The target is the bacterial flagellar basal-body rod protein FlgC.

Target sequence: MSFLTGMEVAASGLSAQRTRLDVTASNLANAETTRTAEGGPYQRRQVIFEARRAEDFGRQLDGAVRRVDVSDIEVDAVTPGRLVYDPGHPDADLEGYVQMPNVDVVEEMTEMVMASRSYEANATSFETLKNMAQRALSIG

Starting nanobody, numbered sequentially along the chain: QVQLVESGGGLVQPRGSLRLSCAASGFTSNNYVVSWYRQAPGKEREMVSTILVAVGVTNYSDSVKGRFTISRDNAKNTVYLHMNSLKPEDTAVYYCNAFDGASYPWGQGTQVTVSS

Predicted complex (target, then binder):
Amino acid sequence: MSFLTGMEVAASGLSAQRTRLDVTASNLANAETTRTAEGGPYQRRQVIFEARRAEDFGRQLDGAVRRVDVSDIEVDAVTPGRLVYDPGHPDADLEGYVQMPNVDVVEEMTEMVMASRSYEANATSFETLKNMAQRALSIG
Amino acid sequence: QVQLVESGGGLVQPRGSLRLSCAASGFTSNNYVVSWYRQAPGKEREMVSTILVAVGVTNYSDSVKGRFTISRDNAKNTVYLHMNSLKPEDTAVYYCNAFDGASYPWGQGTQVTVSS
């Protein structure tokens, strides 16, 4: 694997994990948003990833090198959020219940921690490869 | 052992400011989320703000957005909640919590009272 192909793979990982962090942060910020401009509670977003061949390297004999791309950000319109009894709430229904977003705080925090670890790993890989490439150029 | 210690609570007048601190120890990396929650008398504990310590990604509940700022000092392993434009509705015990994928330690809480 060339230094440039390895740096491309690491950079795609950085971009993918940054998108994941941004989406997770948005979900957390809206975990209690019971009324959006479109009406009804906030619905959580999720990032869809796709592994793709690294373009310059994917024609090698083993073909194993993959980059990660964000293919889509989907709205989960299917999973219901919990109902909370709060009759004083401005969005409460006639029975006093409020429909909450389908955001699970612990699951979103877990996503953030996992994305943070992956981000650091990709950043470390990128810096290592960059330093190796720089040293190879200065020797030559 | 992971431990969290809050400080900075007190009595303040409306439109005043306070800074809360959450000092963390026992984590082996910065890959954790610190959250501030608060619990007013007779109410459920609610999330106020979070920060992903390693990267600095933040979020805020609608009730505090624009008034509160969460920040970090990784050299001191401390997270701050800067509370401005305080209202009587902000009166609560404020708790910090941390999550690293395995454990959910809580601090002891610090009282914030906003009175006119």
């Amino acid at each position: 694997m060339s230094f440039l192909t390895g740096m491309e793979v690491a950079a795609s990982g950085l971009s993918a994990q940054r998108t994941r962090l941004d989406v997770t942060a948005s979900n957390l910020a809206n975990a209690e948003t019971t009324r959006t401009a479109e009406g009804g509670p906030y619905q959580r977003r999720q990032v869809i990833f796709e592994a793709r061949r690294a373009e310059d390297f994917g024609r090698q004999l083993d073909g194993a090198v993959r980059r990660v791309d964000v293919s889509d950000i989907e709205v989960d319109a299917v999973t219901p959020g919990r109902l909370v009894y709060d009759p004083g709430h401005p969005d409460a229904d006639l029975e006093g219940y409020v429909q909450m977003p389908n955001v699970d705080v612990v699951e979103e925090m877990t996503e953030m921690v996992m994305a943070s670890r992956s981000y650091e790993a990709n950043a470390t890989s990128f810096e290592t490869l960059k330093n190796m490439a720089q040293r190879a150029l200065s020797i030559g | 052992q992971v431990q969290l210690v809050e400080s900075g609570g007190g009595l303040v007048q409306p439109r005043g400011s306070l800074r809360l601190s959450c000092a963390a120890s026992g984590f082996t990396s910065n890959n954790y989320v610190v959250s501030w929650y608060r619990q007013a008398p007779g109410k459920e504990r609610e999330m106020v703000s979070t920060i992903l310590v390693a990267v600095g990604v933040t979020n805020y509940s609608d009730s505090v957005k624009g008034r509160f700022t969460i920040s970090r000092d990784n050299a001191k392993n401390t997270v701050y909640l800067h509370m401005n434009s305080l209202k009587p509705e902000d009166t609560a015990v404020y708790y910090c919590n941390a999550f690293d994928g395995a454990s959910y330690p809580w601090g002891q809480g610090t009282q914030v009272t906003v009175s006119s």

All structures and binding outcomes here come from computational prediction, and none has been measured experimentally.

The first design mutates the nanobody's Ala54 to Tyr and Phe99 to Gln. In the starting sequence, which serves as the template, Ala54 in CDR2 grazes the target's Ser116 and Glu120, while Phe99 in CDR3 packs against its Met109, Thr110 and Val113. The modelled interface deteriorates sharply, and no reliable binding pose emerges. Glutamine may suit that largely nonpolar patch poorly, or tyrosine may crowd position 54.

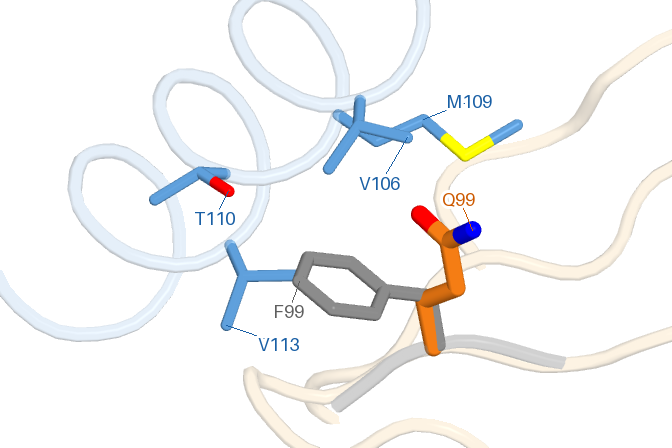
Phe99 to Gln, overlaid on the template pose near Val106, Met109, Thr110 and Val113, with the old side chain gray, the new one orange and target residues blue. The close-ups each come from a single predicted structure, whose polar contacts are dashed; the text goes by what most predictions agree on, which may be fewer bonds.

The next design changes Ala54 to Gly and Val55 to Thr, the latter a CDR2 residue resting on the target's Leu21. The pair is predicted to be very harmful. With no dependable pose to inspect, one can only suggest that glycine loosens the loop or that threonine's hydroxyl sits badly beside leucine.

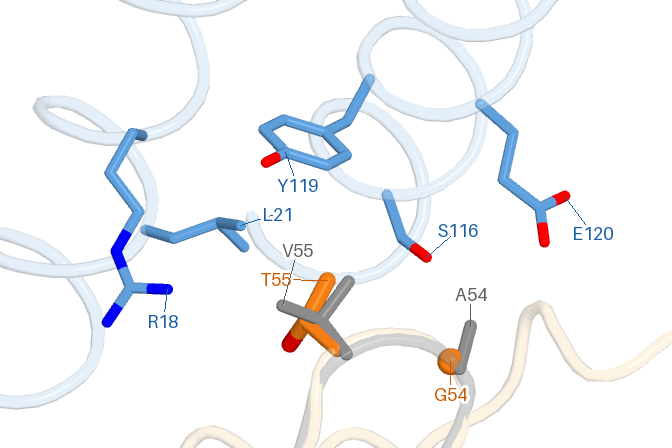
Ala54 to Gly and Val55 to Thr, overlaid on the template pose near the target's Leu21, Ser116 and Glu120.

Ser29 to Asp in CDR1 and Ala102 to Glu in CDR3 place acids at positions that have no stable contact with FlgC. The modelled interface is about as good as before, so the template stays. Asp29 forms a salt bridge with the target's Arg117 but also approaches its Glu120, and Glu102 finds no steady partner. The pose shifts, giving the nanobody's Asn31 a backbone hydrogen bond to Arg117 and bringing its Lys65 near the target's Arg82. The new attractions and repulsions may roughly cancel.

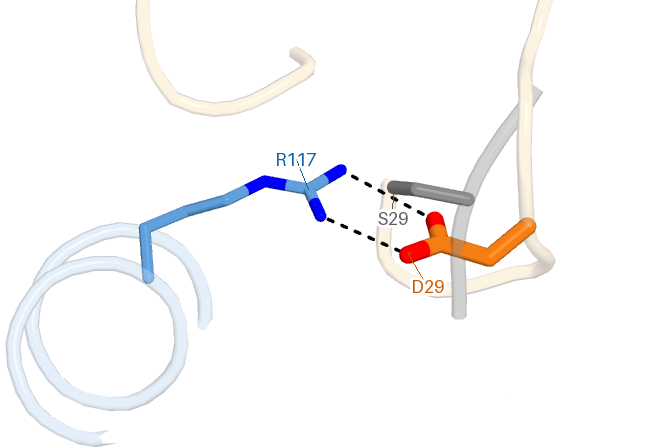
Ser29 to Asp beside the target's Arg117.

Ser29 to Asp is then paired with Val55 to Gly, which removes the side chain lying against the target's Leu21. This combination is predicted to be harmless, but without a gain it is not adopted. The pose again shifts, Asp29, Asn31 and Lys65 behave as in the previous design, and Lys65 adds a salt bridge to the target's Glu32. Gly55 has no lasting contact, so the valine's packing appears dispensable, at least in this pose.

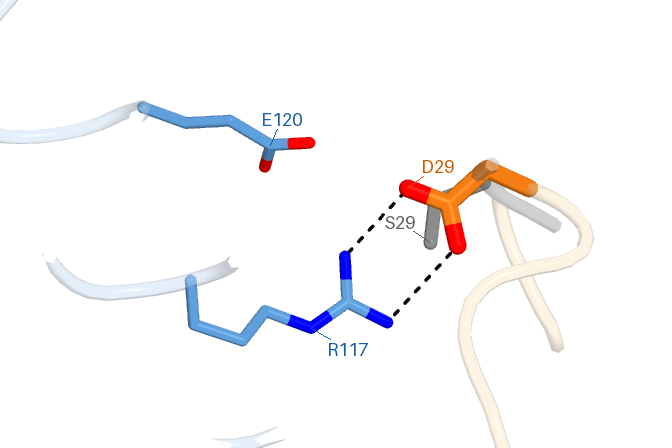
Ser29 to Asp with the target's Arg117 and Glu120.

Another design combines Asn31 to Ile with Phe99 to Leu. Asn31, in CDR1, hydrogen-bonds to the target's Ser116 and Glu120 and packs on Ser116 and Arg117, while Phe99 covers the patch around Met109. The modelled interface deteriorates severely, leaving no credible pose. Isoleucine's side chain cannot form hydrogen bonds, and leucine offers less surface than a phenyl ring, so either could be responsible.

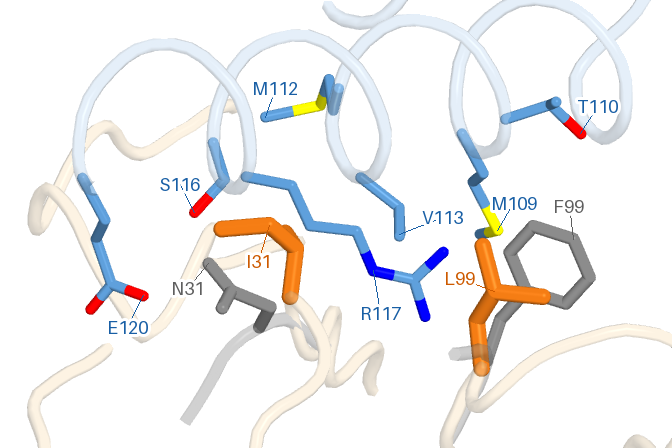
Asn31 to Ile and Phe99 to Leu, overlaid on the template pose along the target's helix from Met109 to Glu120.

In CDR3, Gly101 to Leu is combined with Ala102 to Glu. The glycine only brushes the target's Val113, and the alanine has no steady contact. The modelled interface improves, and this design becomes the template. Leu101 packs on the target's Thr110 and Val113, and Phe99 now reaches Val106 too, although the nanobody's Asp100 loses a backbone hydrogen bond to Arg117. Since Glu102 still has no partner, the likeliest explanation is that leucine covers nonpolar surface that glycine leaves bare, though it is not tested alone.

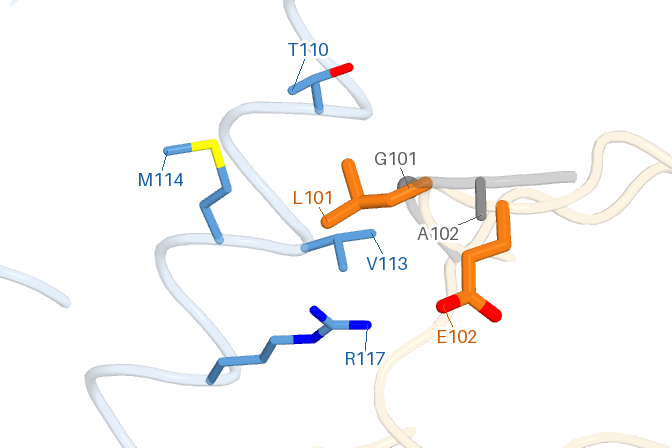
Gly101 to Leu and Ala102 to Glu near the target's Thr110, Val113, Met114 and Arg117.

On this template, Val55 to Leu is joined by Ser103 to Asp. Val55 here touches the target's Leu21 and Ser116, whereas Ser103 in CDR3 makes no consistent contact. The pair is predicted to be helpful, and both mutations enter the template. Leu55 keeps Ser116 and trades Leu21 for Tyr119, plausibly because its longer side chain can reach the aromatic ring. Asp103 does not engage the target, though an indirect contribution remains possible.

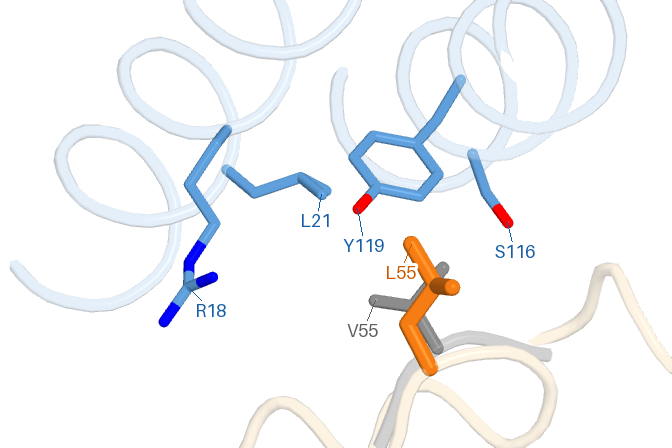
Val55 to Leu among the target's Arg18, Leu21, Ser116 and Tyr119.

Asn31 to His and Phe99 to Asp alter both the hydrogen-bonding partner of the target's Ser116 and Glu120 and the ring that now spans Val106 to Val113. The modelled interface deteriorates drastically, and the pose becomes unreliable. Burying a carboxylate against nonpolar side chains is usually costly, and histidine may not reproduce asparagine's hydrogen-bond geometry.

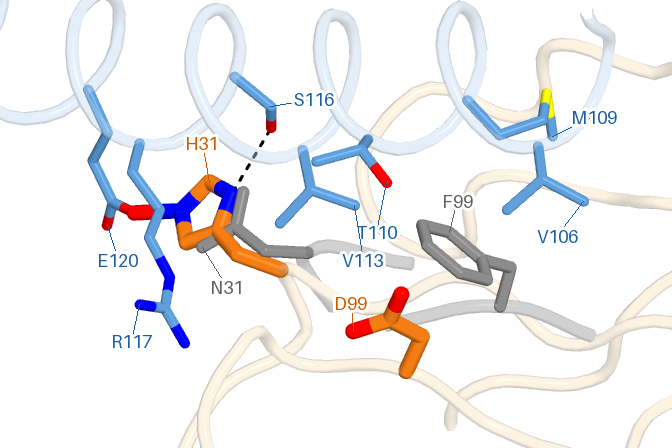
Asn31 to His and Phe99 to Asp along the target's helix from Val106 to Glu120.

The following design carries Thr58 to Arg and Leu101 to Tyr. Thr58 in CDR2 makes only glancing contact with the target's Ala25, while Leu101 lies on Thr110 and Val113. Together the mutations are predicted to be strongly harmful, and the nanobody cannot be placed with confidence. Both add bulk, so crowding at either site is a reasonable guess.

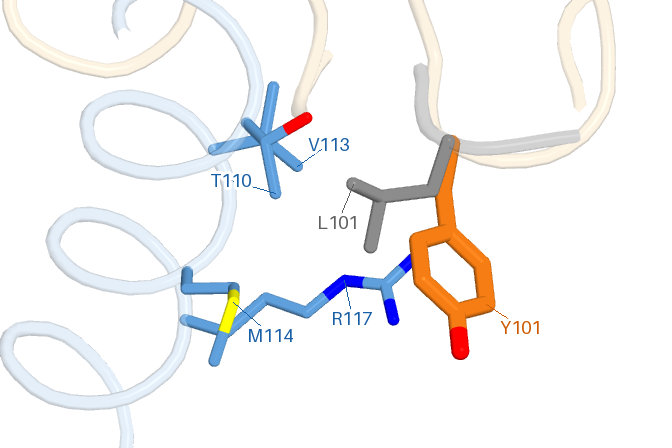
Leu101 to Tyr, overlaid on the template pose near the target's Thr110, Val113, Met114 and Arg117.

Phe99 to Leu with Tyr104 to Asn replaces the CDR3 rings that both rest on the target's Val106. The modelled interface deteriorates greatly, with no trustworthy pose. The smaller side chains probably leave this hydrophobic stretch poorly covered, although their separate effects are unknown.

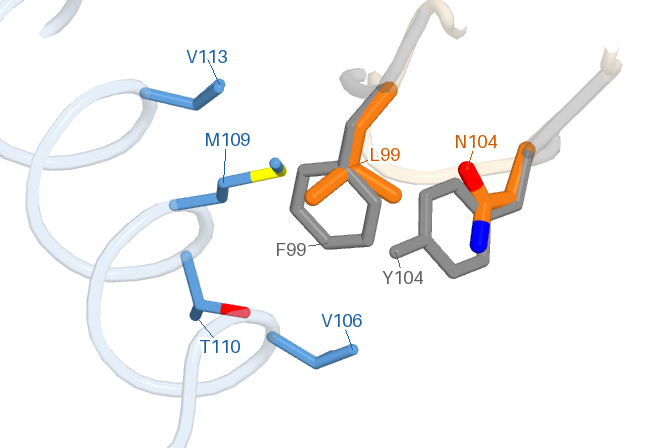
Phe99 to Leu and Tyr104 to Asn, overlaid on the template pose near the target's Val106, Met109, Thr110 and Val113.

In CDR2, Leu52 to Phe and Leu55 to Tyr exchange aliphatic side chains for rings. Leu52 packs on the target's Leu21 and Ser116, and Leu55 on Ser116 and Tyr119. The exchange is predicted to be highly harmful, and no convincing pose remains. The space around Ser116 may be too tight for one or both rigid rings.

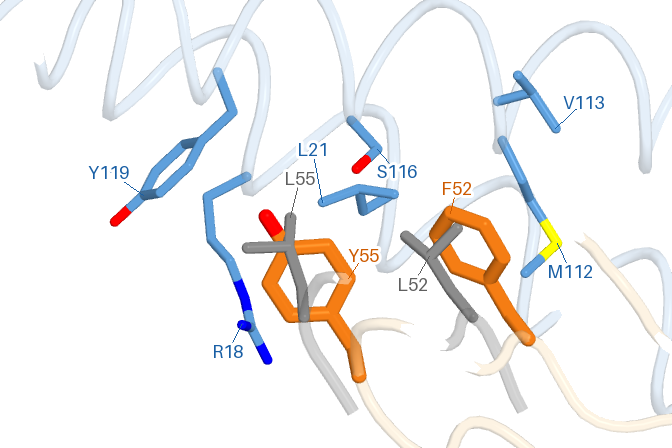
Leu52 to Phe and Leu55 to Tyr near the target's Leu21, Ser116 and Tyr119.

Asn31 to Arg and Leu52 to Gly also affect neighbours of the target's Ser116: the asparagine that bonds to it and to Glu120, and the leucine that touches it and Leu21. Again the modelled interface deteriorates steeply and lacks a dependable pose. Arginine could in principle pair with Glu120, but it may be too long or be repelled by the target's Arg117, while glycine would remove the leucine's packing.

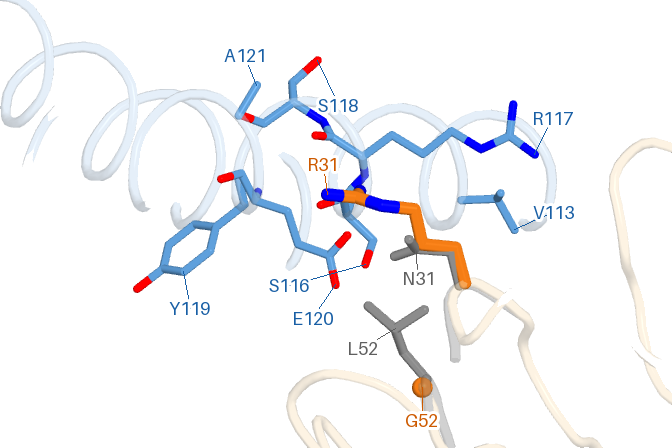
Asn31 to Arg and Leu52 to Gly, overlaid on the template pose near the target's Ser116, Arg117 and Glu120.

Leu55 to Met and Leu101 to Val vary the side chains lying on the target's Ser116 and Tyr119 and on its Thr110 and Val113, respectively. These mutations are predicted to be harmless, with no clear advantage, and the template keeps its leucines. Met55 packs on Leu21 and Tyr119, Val101 preserves the leucine's contacts, and the nanobody's Tyr104 gains contact with Met109. Both sites seem to accept other nonpolar side chains of moderate size.

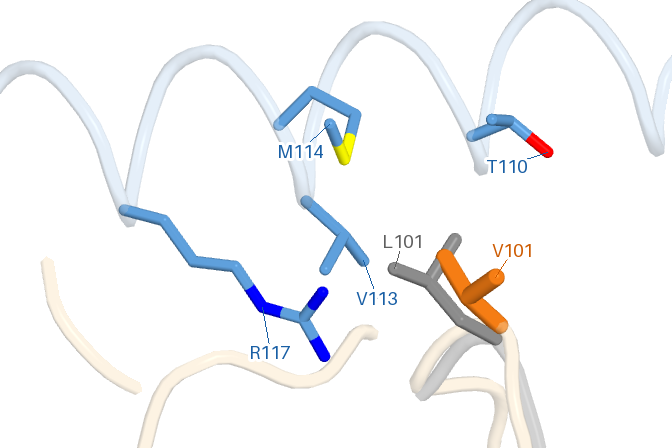
Leu101 to Val near the target's Thr110, Val113, Met114 and Arg117.

Leu52 to Arg comes with Asp100 to Thr. The leucine sits against the target's Leu21 and Ser116, while the CDR3 aspartate only skims Val113 and Arg117. The modelled interface deteriorates heavily, to the point that no pose is credible. A long, charged side chain beside Leu21 is a likely cause, though losing the acid near Arg117 could also matter.

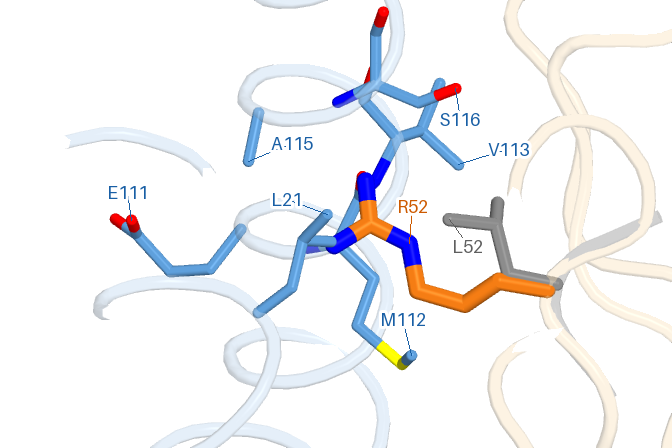
Leu52 to Arg, overlaid on the template pose near the target's Leu21, Met112 and Ser116.

Phe99 to Leu and Leu101 to Phe swap the residues that share the target's Thr110 and Val113. Although the composition is unchanged, the swap is predicted to be very harmful and yields no reliable pose. Placement apparently matters as much as hydrophobicity, with the ring better suited to position 99 and the smaller side chain to 101.

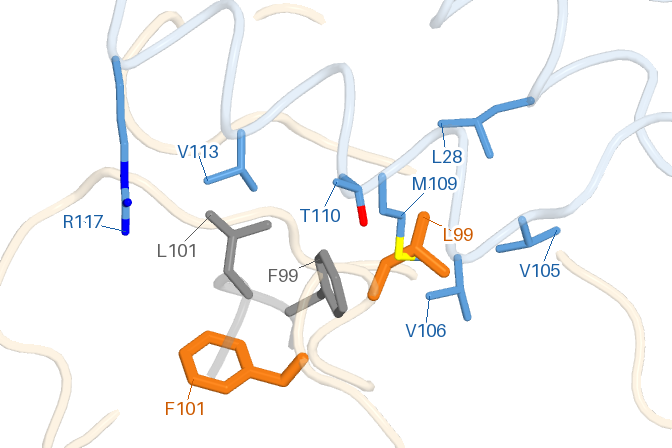
Phe99 to Leu and Leu101 to Phe, overlaid on the template pose near the target's Val106, Met109, Thr110 and Val113.

The best design overall carries Val55 to Leu, Gly101 to Leu, Ala102 to Glu and Ser103 to Asp. Its modelled interface improves greatly on the starting one, although confidence in it is only moderate.

Final sequence: QVQLVESGGGLVQPRGSLRLSCAASGFTSNNYVVSWYRQAPGKEREMVSTILVALGVTNYSDSVKGRFTISRDNAKNTVYLHMNSLKPEDTAVYYCNAFDLEDYPWGQGTQVTVSS

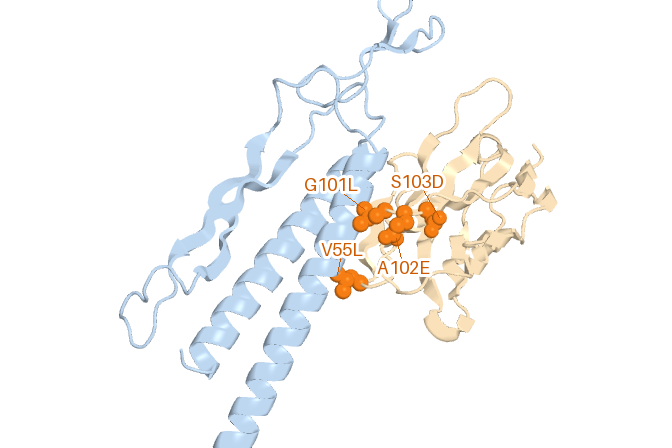
The final complex, with FlgC pale blue, the nanobody pale orange and the side chains that differ from the start shown as orange spheres.

The predictions favor close nonpolar packing along FlgC's helices. The target's Val106, Met109, Thr110 and Val113 are covered by the nanobody's Phe99 and Tyr104, together with a modest aliphatic side chain, leucine or valine, at 101. Leucine at 52 and leucine or methionine at 55 suit the surface formed by the target's Leu21, Ser116 and Tyr119, and Asn31 supplies compact hydrogen bonding to Ser116 and Glu120. The nanobody's Val33, Met47, Val57 and Asn59, which are never varied, complete the packing.

The predictions argue against replacing Asn31, Leu52 or Phe99, shrinking Tyr104, changing Ala54, or putting rings at 55 or 101, though each warning rests on paired mutations. An added salt bridge to the target's Arg117 brings no net predicted gain in the designs that form it, so they favor filling nonpolar surface with side chains of fitting size over adding charge at the rim.